The target is acireductone dioxygenase from Yersinia enterocolitica serotype O:8 / biotype 1B.

Target sequence: MSGLTIFSDEQPEQPLWQSRDAEEIQQQLTAIGVRFERWQADRELGENPQPDAVIAAYQHEIDRLVAEKGYQSWDVISMRPDNEQREVLREKFLSEHTHGEDEVRFFVEGAGLFCLHLNSKIYQILCEKNDLLSVPADTPHWFDMGSKPNFTAIRVFDNPEGWVARFTGDKIADSYPRLD

Starting minibinder sequence: SRRLAQLAGQLIELYRQLREAGRYNPDPEPGESEEDREKRVAAAKEHFARLMAEYREVLKQYFAQEEKDAQ

Folding the sequences together gives this model.
């Protein structure tokens, strides 16, 4: 189901540690300041849900995050396997980047691979439905949606202003395993 | 519960106001001086921040009441 694989940022060929146990995954990520929790993504959304419908269905969850930490904006990111731009978007998100603000992602459908670069390691996190994952401010990371992406995630930010990803220019993501 | 429903009603109205307050135009309007734009944008941001603070405060009450009702 969910998974965590940890690599050295210098030796991508051999994992340092792996687990699919949610408690073990949470313990590892908490130790580095990354929130990982399993919430309930149990609302029916239909086959191709629109962003406003996803937000309405999960407003309670978004409101919990806002109450808890003062997040101020949110959106929906989704991808279907028949999207003609899927390959271009995959390559964009595979480029290592940072954000100056905290971001939380809640997967309500499907899966994706988050890779966080910190502490001289790569934390490769297979996120799936029910997973809530933080991306702390200024953490270099990338996201692999796969060659046949089929996911819906809610993103929540602690700044409503339109700052964008700052791409590091580092090709390090090319050295690590992809979803497929 | 009745209290939870009252708080939900407040949240619905505050959310509506937040969506409207977030629709301000940050770019210069025709004929608008930079000084006037700065004042307009600052006022809009302040208004949004006040609504967000109120929304968050009511949310805290809502979740506290929800927890009580679940006991």
């Amino acid at each position: 189901m969910s998974g965590l694989t940890i690599f050295s940022d210098e030796q991508p060929e051999q994992p340092l540690w792996q687990s699919r146990d949610a408690e073990e995954i949470q313990q590892q990520l908490t130790a580095i300041g990354v929130r990982f929790e399993r919430w309930q993504a149990d609302r029916e959304l239909g086959e191709n849900p629109q962003p406003d419908a996803v937000i309405a269905a999960y407003q309670h969850e978004i409101d919990r995050l806002v109450a808890e930490k003062g997040y101020q904006s949110w959106d929906v990111i989704s991808m279907r396997p028949d999207n003609e731009q899927r390959e271009v978007l995959r390559e964009k998100f595979l480029s290592e980047h940072t954000h100056g603000e905290d971001e939380v992602r809640f997967f309500v459908e499907g899966a994706g691979l988050f890779c966080l670069h910190l502490n001289s390691k790569i934390y490769q996190i297979l996120c799936e439905k029910n997973d809530l994952l933080s991306v702390p401010a200024d953490t270099p990371h990338w996201f692999d949606m796969g060659s046949k992406p089929n996911f819906t995630a809610i993103r929540v930010f602690d700044n409503p202003e339109g700052w964008v990803a700052r791409f590091t220019g580092d090709k390090i993501a090319d050295s690590y395993p992809r979803l497929d | 519960s009745r209290r939870l429903a009252q708080l939900a009603g407040q949240l619905i109205e505050l959310y509506r106001q937040l969506r409207e307050a977030g629709r301000y135009n940050p770019d210069p309007e025709p004929g608008e001086s930079e000084e006037d734009r700065e004042k307009r944008v600052a006022a809009a941001k302040e208004h949004f921040a006040r609504l967000m603070a109120e929304y968050r405060e009511v949310l805290k009450q809502y979740f506290a009441q929800e927890e009580k009702d679940a006991q």

Every structure and outcome here is a computed prediction, not a laboratory measurement.

Is there any binding benefit from L59N? In the starting design, our first reference, binder Leu59 rests against target Asp63, Val66 and Ala67. None: the mutation is a large predicted liability, and no reliable pose emerges. Polar asparagine probably suits the nonpolar valine and alanine poorly.

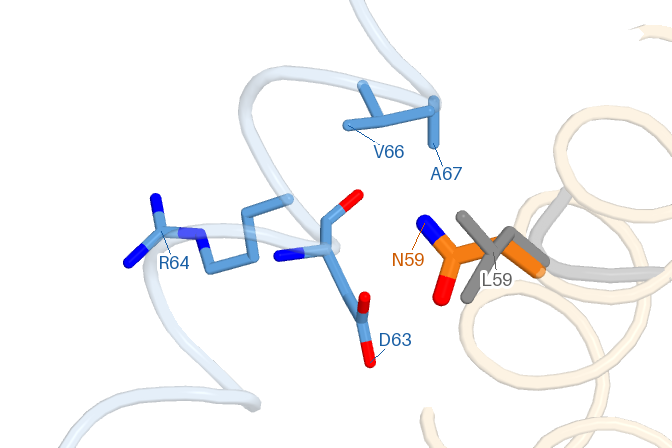
L59N overlaid on the reference pose near target Asp63, Val66 and Ala67, with the old side chain gray, the new one orange and target residues blue. In every panel, a dashed line is a polar contact in that particular model; a bond that most other predictions lack is treated as absent in the text.

Does F63Q affect binding, given that binder Phe63 lies across target His60, Asp63, Arg64 and Ala67? It seems to: predicted binding weakens sharply, and the binder's placement becomes uncertain. Glutamine likely cannot cover this helical surface as a broad ring does.

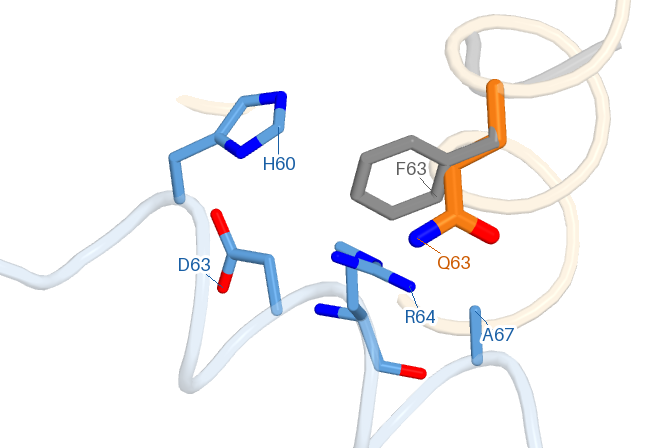
F63Q overlaid on the reference pose near target His60, Asp63, Arg64 and Ala67.

In what direction, if any, would Y15V/R56T/K60L move binding? Binder Tyr15 touches target Gln59 and Trp74. Binder Arg56 hydrogen-bonds to the backbone of target Val66 and Ala67 and touches Gly70, while binder Lys60 grazes that alanine. Predicted binding moves far downward, with no dependable pose. Shortening the tyrosine and arginine may cost their contacts, but the blame cannot be divided.

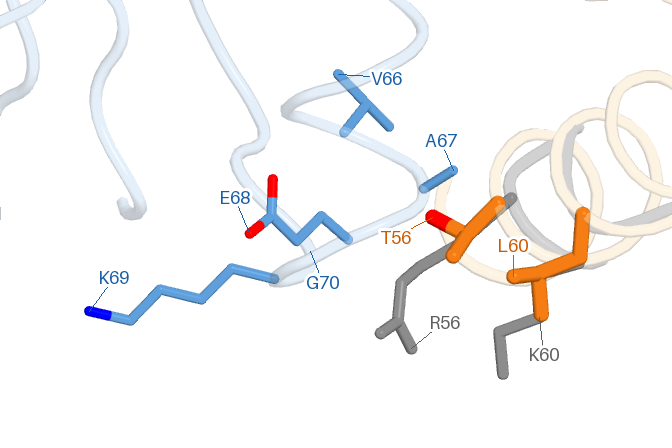
R56T/K60L overlaid on the reference pose near target Val66 through Gly70.

Is anything gained from G22I, where binder Gly22, in the first helix, has no lasting target contact? Yes, a predicted benefit. Ile22 now meets Pro160 in a target loop, plausibly giving its ring a nonpolar partner that glycine cannot supply. This design becomes the reference.

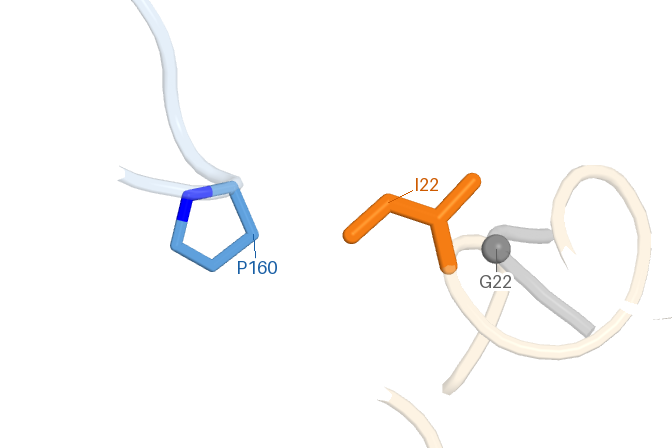
G22I beside target Pro160.

Does E66Y, which replaces a binder glutamate hydrogen-bonded to target His60, alter binding? Apparently so: modelled binding is much weaker, and no trustworthy pose remains. Tyrosine can also form hydrogen bonds, but may be too bulky and rigid to reproduce this one. The reference keeps Glu66.

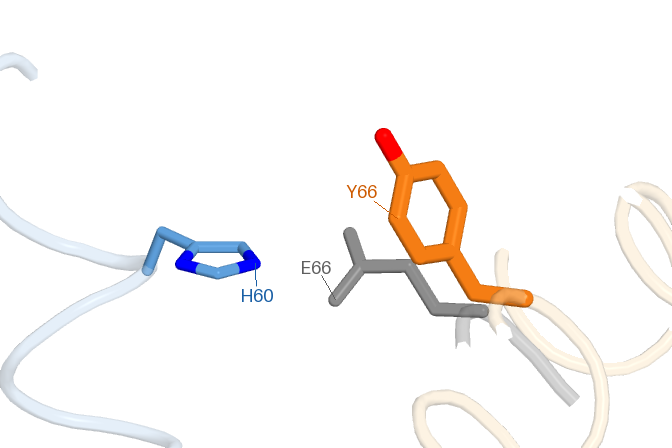
E66Y overlaid on the reference pose near target His60.

Which way, if either, does Y55F/L59F/F63L shift binding? Binder Tyr55 hydrogen-bonds to target Asp63 and touches Val66, while binder Leu59 and Phe63 cover the same target helix. The prediction falls steeply, with no settled placement. This step removes a hydroxyl and exchanges ring and branched side chains, which suggests that nonpolar character alone is insufficient here.

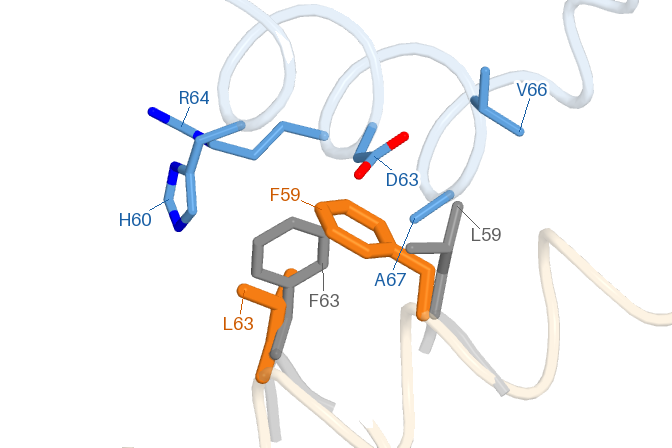
L59F/F63L overlaid on the reference pose near target His60, Asp63, Val66 and Ala67.

Would F48L/M52Y/R56M bring a benefit? Binder Phe48 sits against target Pro160, binder Met52 against target Gln72, and binder Arg56 now bonds to the target backbone from Val66 to Glu68. None is predicted: it is a heavy liability, leaving the pose unresolved. Methionine cannot donate arginine's side-chain hydrogen bonds, though either other mutation could also be responsible.

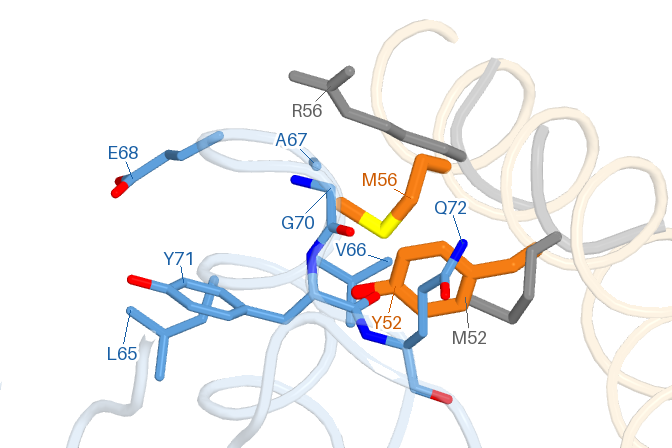
M52Y/R56M overlaid on the reference pose near target Val66, Ala67, Glu68 and Gln72.

Does I22F/Y24F/R56E make a difference? Binder Ile22 contacts target Pro160, binder loop residue Tyr24 skims target Glu161, and binder Arg56 holds the target backbone. It seems to: computed binding weakens greatly, without a credible pose. Backbone carbonyl oxygens favor hydrogen-bond donors, so glutamate is a plausible culprit, although it is not tested alone.

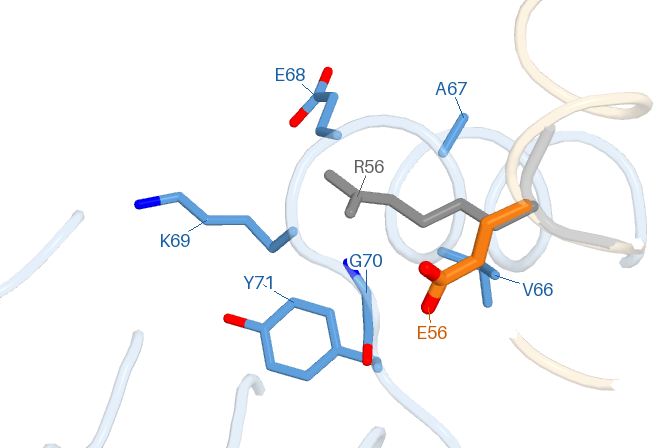
R56E overlaid on the reference pose near target Val66 through Tyr71.

Where would F63K take binding, with lysine replacing the binder ring over target His60, Asp63, Arg64 and Ala67? Far downward, by prediction, and the pose is uncertain. Lysine might seem a partner for the aspartate, but it lacks a flat packing face and may be repelled by the arginine.

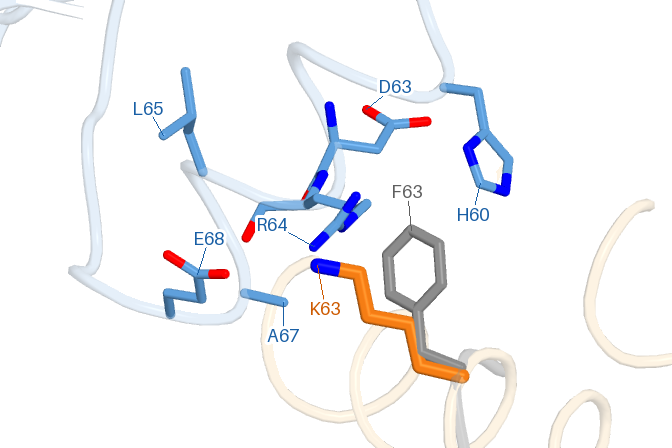
F63K overlaid on the reference pose near target His60, Asp63, Arg64 and Ala67.

Is there an advantage in Y15R/D27E/K45R? Binder Tyr15 leans on target Trp74, binder loop residue Asp27 has no regular partner on the target, and binder Lys45 forms a salt bridge with target Glu161. Yes, binding is predicted to benefit, and all three mutations join the reference.

Binder Arg15 touches target Gln59 and Trp74 and adds a salt bridge to Asp63. Binder Arg45 keeps the bridge to target Glu161, which binder Tyr24 now hydrogen-bonds to, while binder Glu27 stays unengaged. The backbone bonds of binder Arg56 also shift. Better pairing with the target's acids may explain the gain, but no mutation earns sole credit.

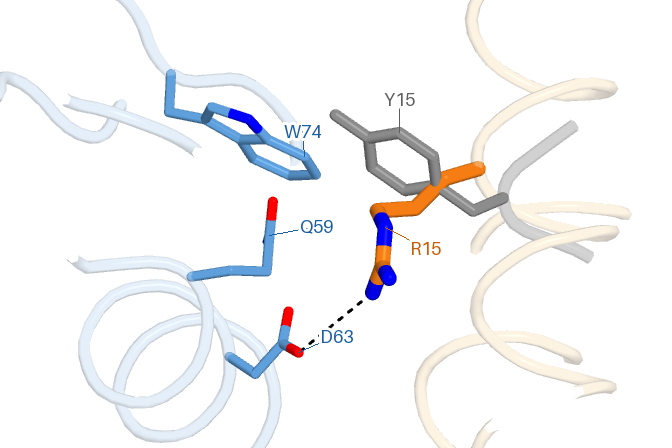
Y15R beside target Gln59, Asp63 and Trp74.

Does V58I affect binding from a position in the binder's second helix that lacks persistent target contact? It doesn't appear to: the prediction is about the same. Ile58 is equally uninvolved, which may explain the tolerance, although binder Arg56 loses touch with target Gly70. The reference keeps Val58.

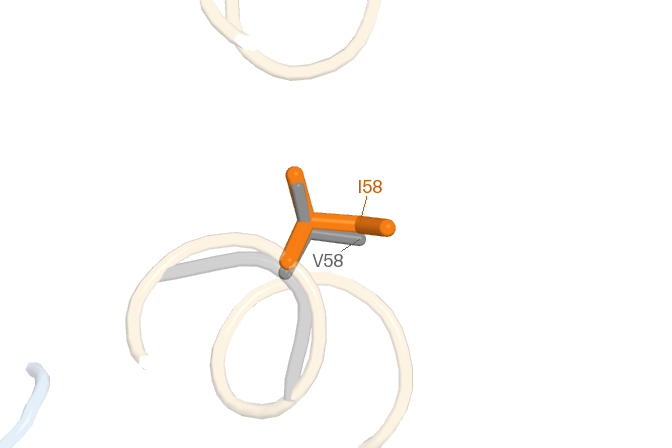
V58I, with no target residue near enough to draw.

In what direction, if any, does L11A/E38Q/K68R move binding, when none of these binder residues consistently touches the target? Upward, in the prediction, making this the new reference. The replacements make no lasting contact either. Elsewhere, binder Arg45 settles against target Glu161, binder Arg56 trades backbone bonds at target Gly70 and Tyr71 for ones at Ala67 and Glu68, and binder Glu66 loses packing against target His60. These shifts do not clearly explain the gain.

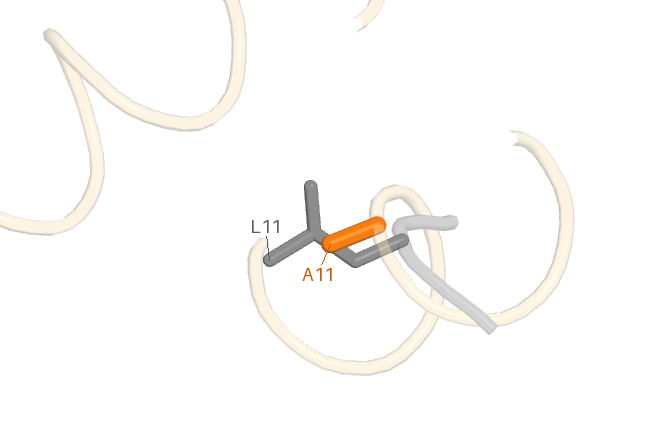
L11A, with no target residue near enough to draw.

Is there any benefit from F63L alone, at the binder ring covering target His60, Asp63, Arg64 and Ala67? None: it is a predicted liability. Leucine only brushes those residues. The loss is milder than with glutamine or lysine in earlier references, suggesting that nonpolar character helps but the ring's reach matters too.

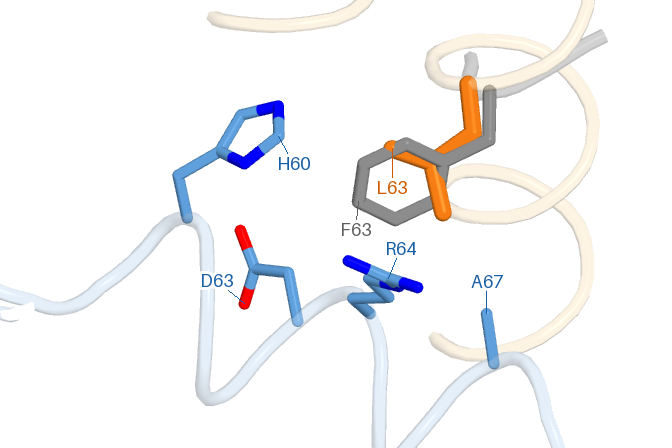
F63L beside target His60, Asp63, Arg64 and Ala67.

Does R15S/R56H/K60F change binding? Binder Arg15 pairs with target Asp63 and touches Gln59, binder Arg56 bonds to the target backbone from Val66 to Glu68, and binder Lys60 just reaches target Ala67. It seems to: expected binding is far weaker.

Binder Ser15 hydrogen-bonds to target Gln59 and Trp74, and binder Arg19 gains contacts that include a salt bridge to target Asp52. However, binder His56 merely grazes target Val66, and binder Phe60 finds no stable partner. The new contacts apparently cannot replace those of the two lost arginines.

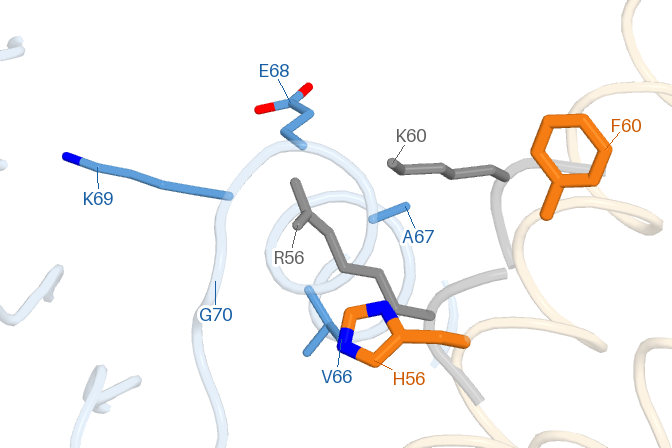
R56H/K60F beside target Val66 through Gly70.

Which way, if at all, would I22Q/R45Q/Y55W push binding? Binder Ile22 and Arg45 engage target Pro160 and Glu161 respectively, and binder Tyr55 bonds to target Asp63 while touching Val66. Modelled binding goes far downward. Neither glutamine holds the target, and binder Trp55 lies against target Val66 and Trp74 without the hydrogen bond. Binder Tyr24 also loses its bond to the target loop, and binder Phe48 its packing there, so release of that loop probably contributes.

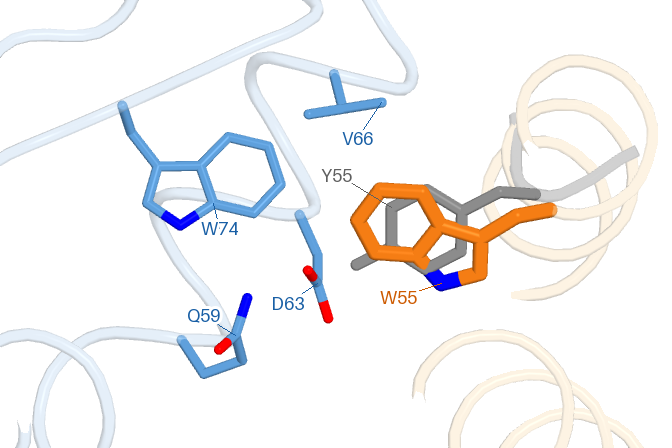
Y55W beside target Gln59, Asp63, Val66 and Trp74.

Does F48L/M52V/F63Y offer a gain? Binder Phe48 meets target Pro160, binder Met52 meets target Gln72, and binder Phe63 spans the target helix from His60 to Ala67. No, it is a severe predicted liability, with no convincing pose. The smaller side chains may leave gaps, or the added hydroxyl may fit badly; this step cannot distinguish these causes.

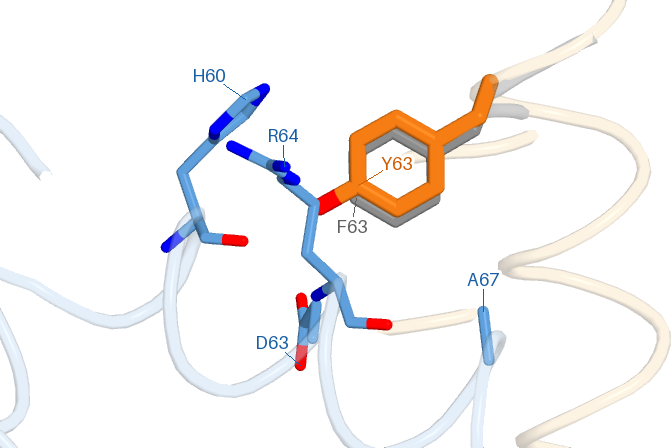
F63Y overlaid on the reference pose near target His60, Asp63, Arg64 and Ala67.

Does L59K influence binding, at the binder leucine nestled against target Asp63, Val66 and Ala67? It seems to: predicted binding drops sharply, and the binder cannot be placed reliably. As with asparagine, a polar group probably suits this largely nonpolar patch poorly, despite the nearby aspartate.

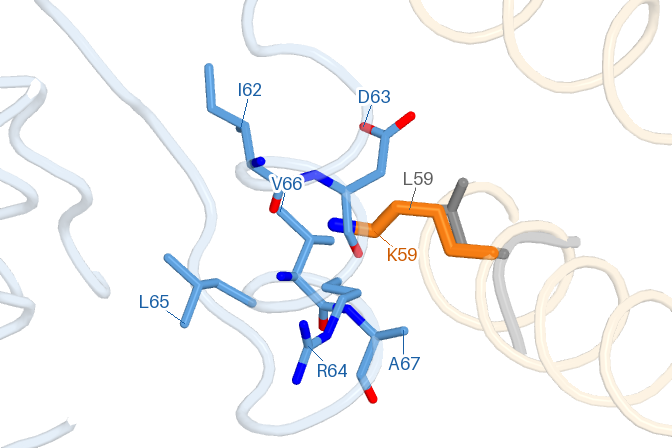
L59K overlaid on the reference pose near target Asp63, Val66 and Ala67.

The best design carries G22I, Y15R/D27E/K45R and L11A/E38Q/K68R. It is predicted to bind far better than the start, with a confidently modelled interface.

Final sequence: SRRLAQLAGQAIELRRQLREAIRYNPEPEPGESEEDRQKRVAAAREHFARLMAEYREVLKQYFAQEERDAQ

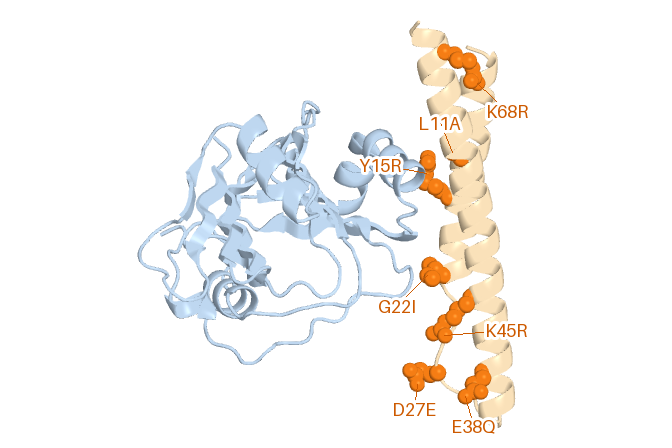
The final complex, with the target pale blue, the binder pale orange and side chains that differ from the start as orange spheres.

Against the target helix from Gln59 to Ala67, the predictions favor a binder with nonpolar leucine at 59, a phenylalanine ring at 63 and a glutamate at 66 to bond with target His60. At target Pro160, they favor a nonpolar isoleucine at binder position 22. Single mutations support each of these choices.

Combined mutations suggest the rest less firmly. Binder Arg15 and Tyr55 offer a positive charge and a hydroxyl to target Asp63, as binder Arg45 and Tyr24 do to target Glu161. Binder Arg56 supplies a long hydrogen-bond donor to the target backbone, while binder Phe48 and Met52 provide packing against target Pro160 and Gln72. The predictions argue against polar or charged replacements at binder positions 59 and 63, a smaller side chain at 63, tyrosine at 66, and combinations that give up Arg56 or release the target's Pro160 loop.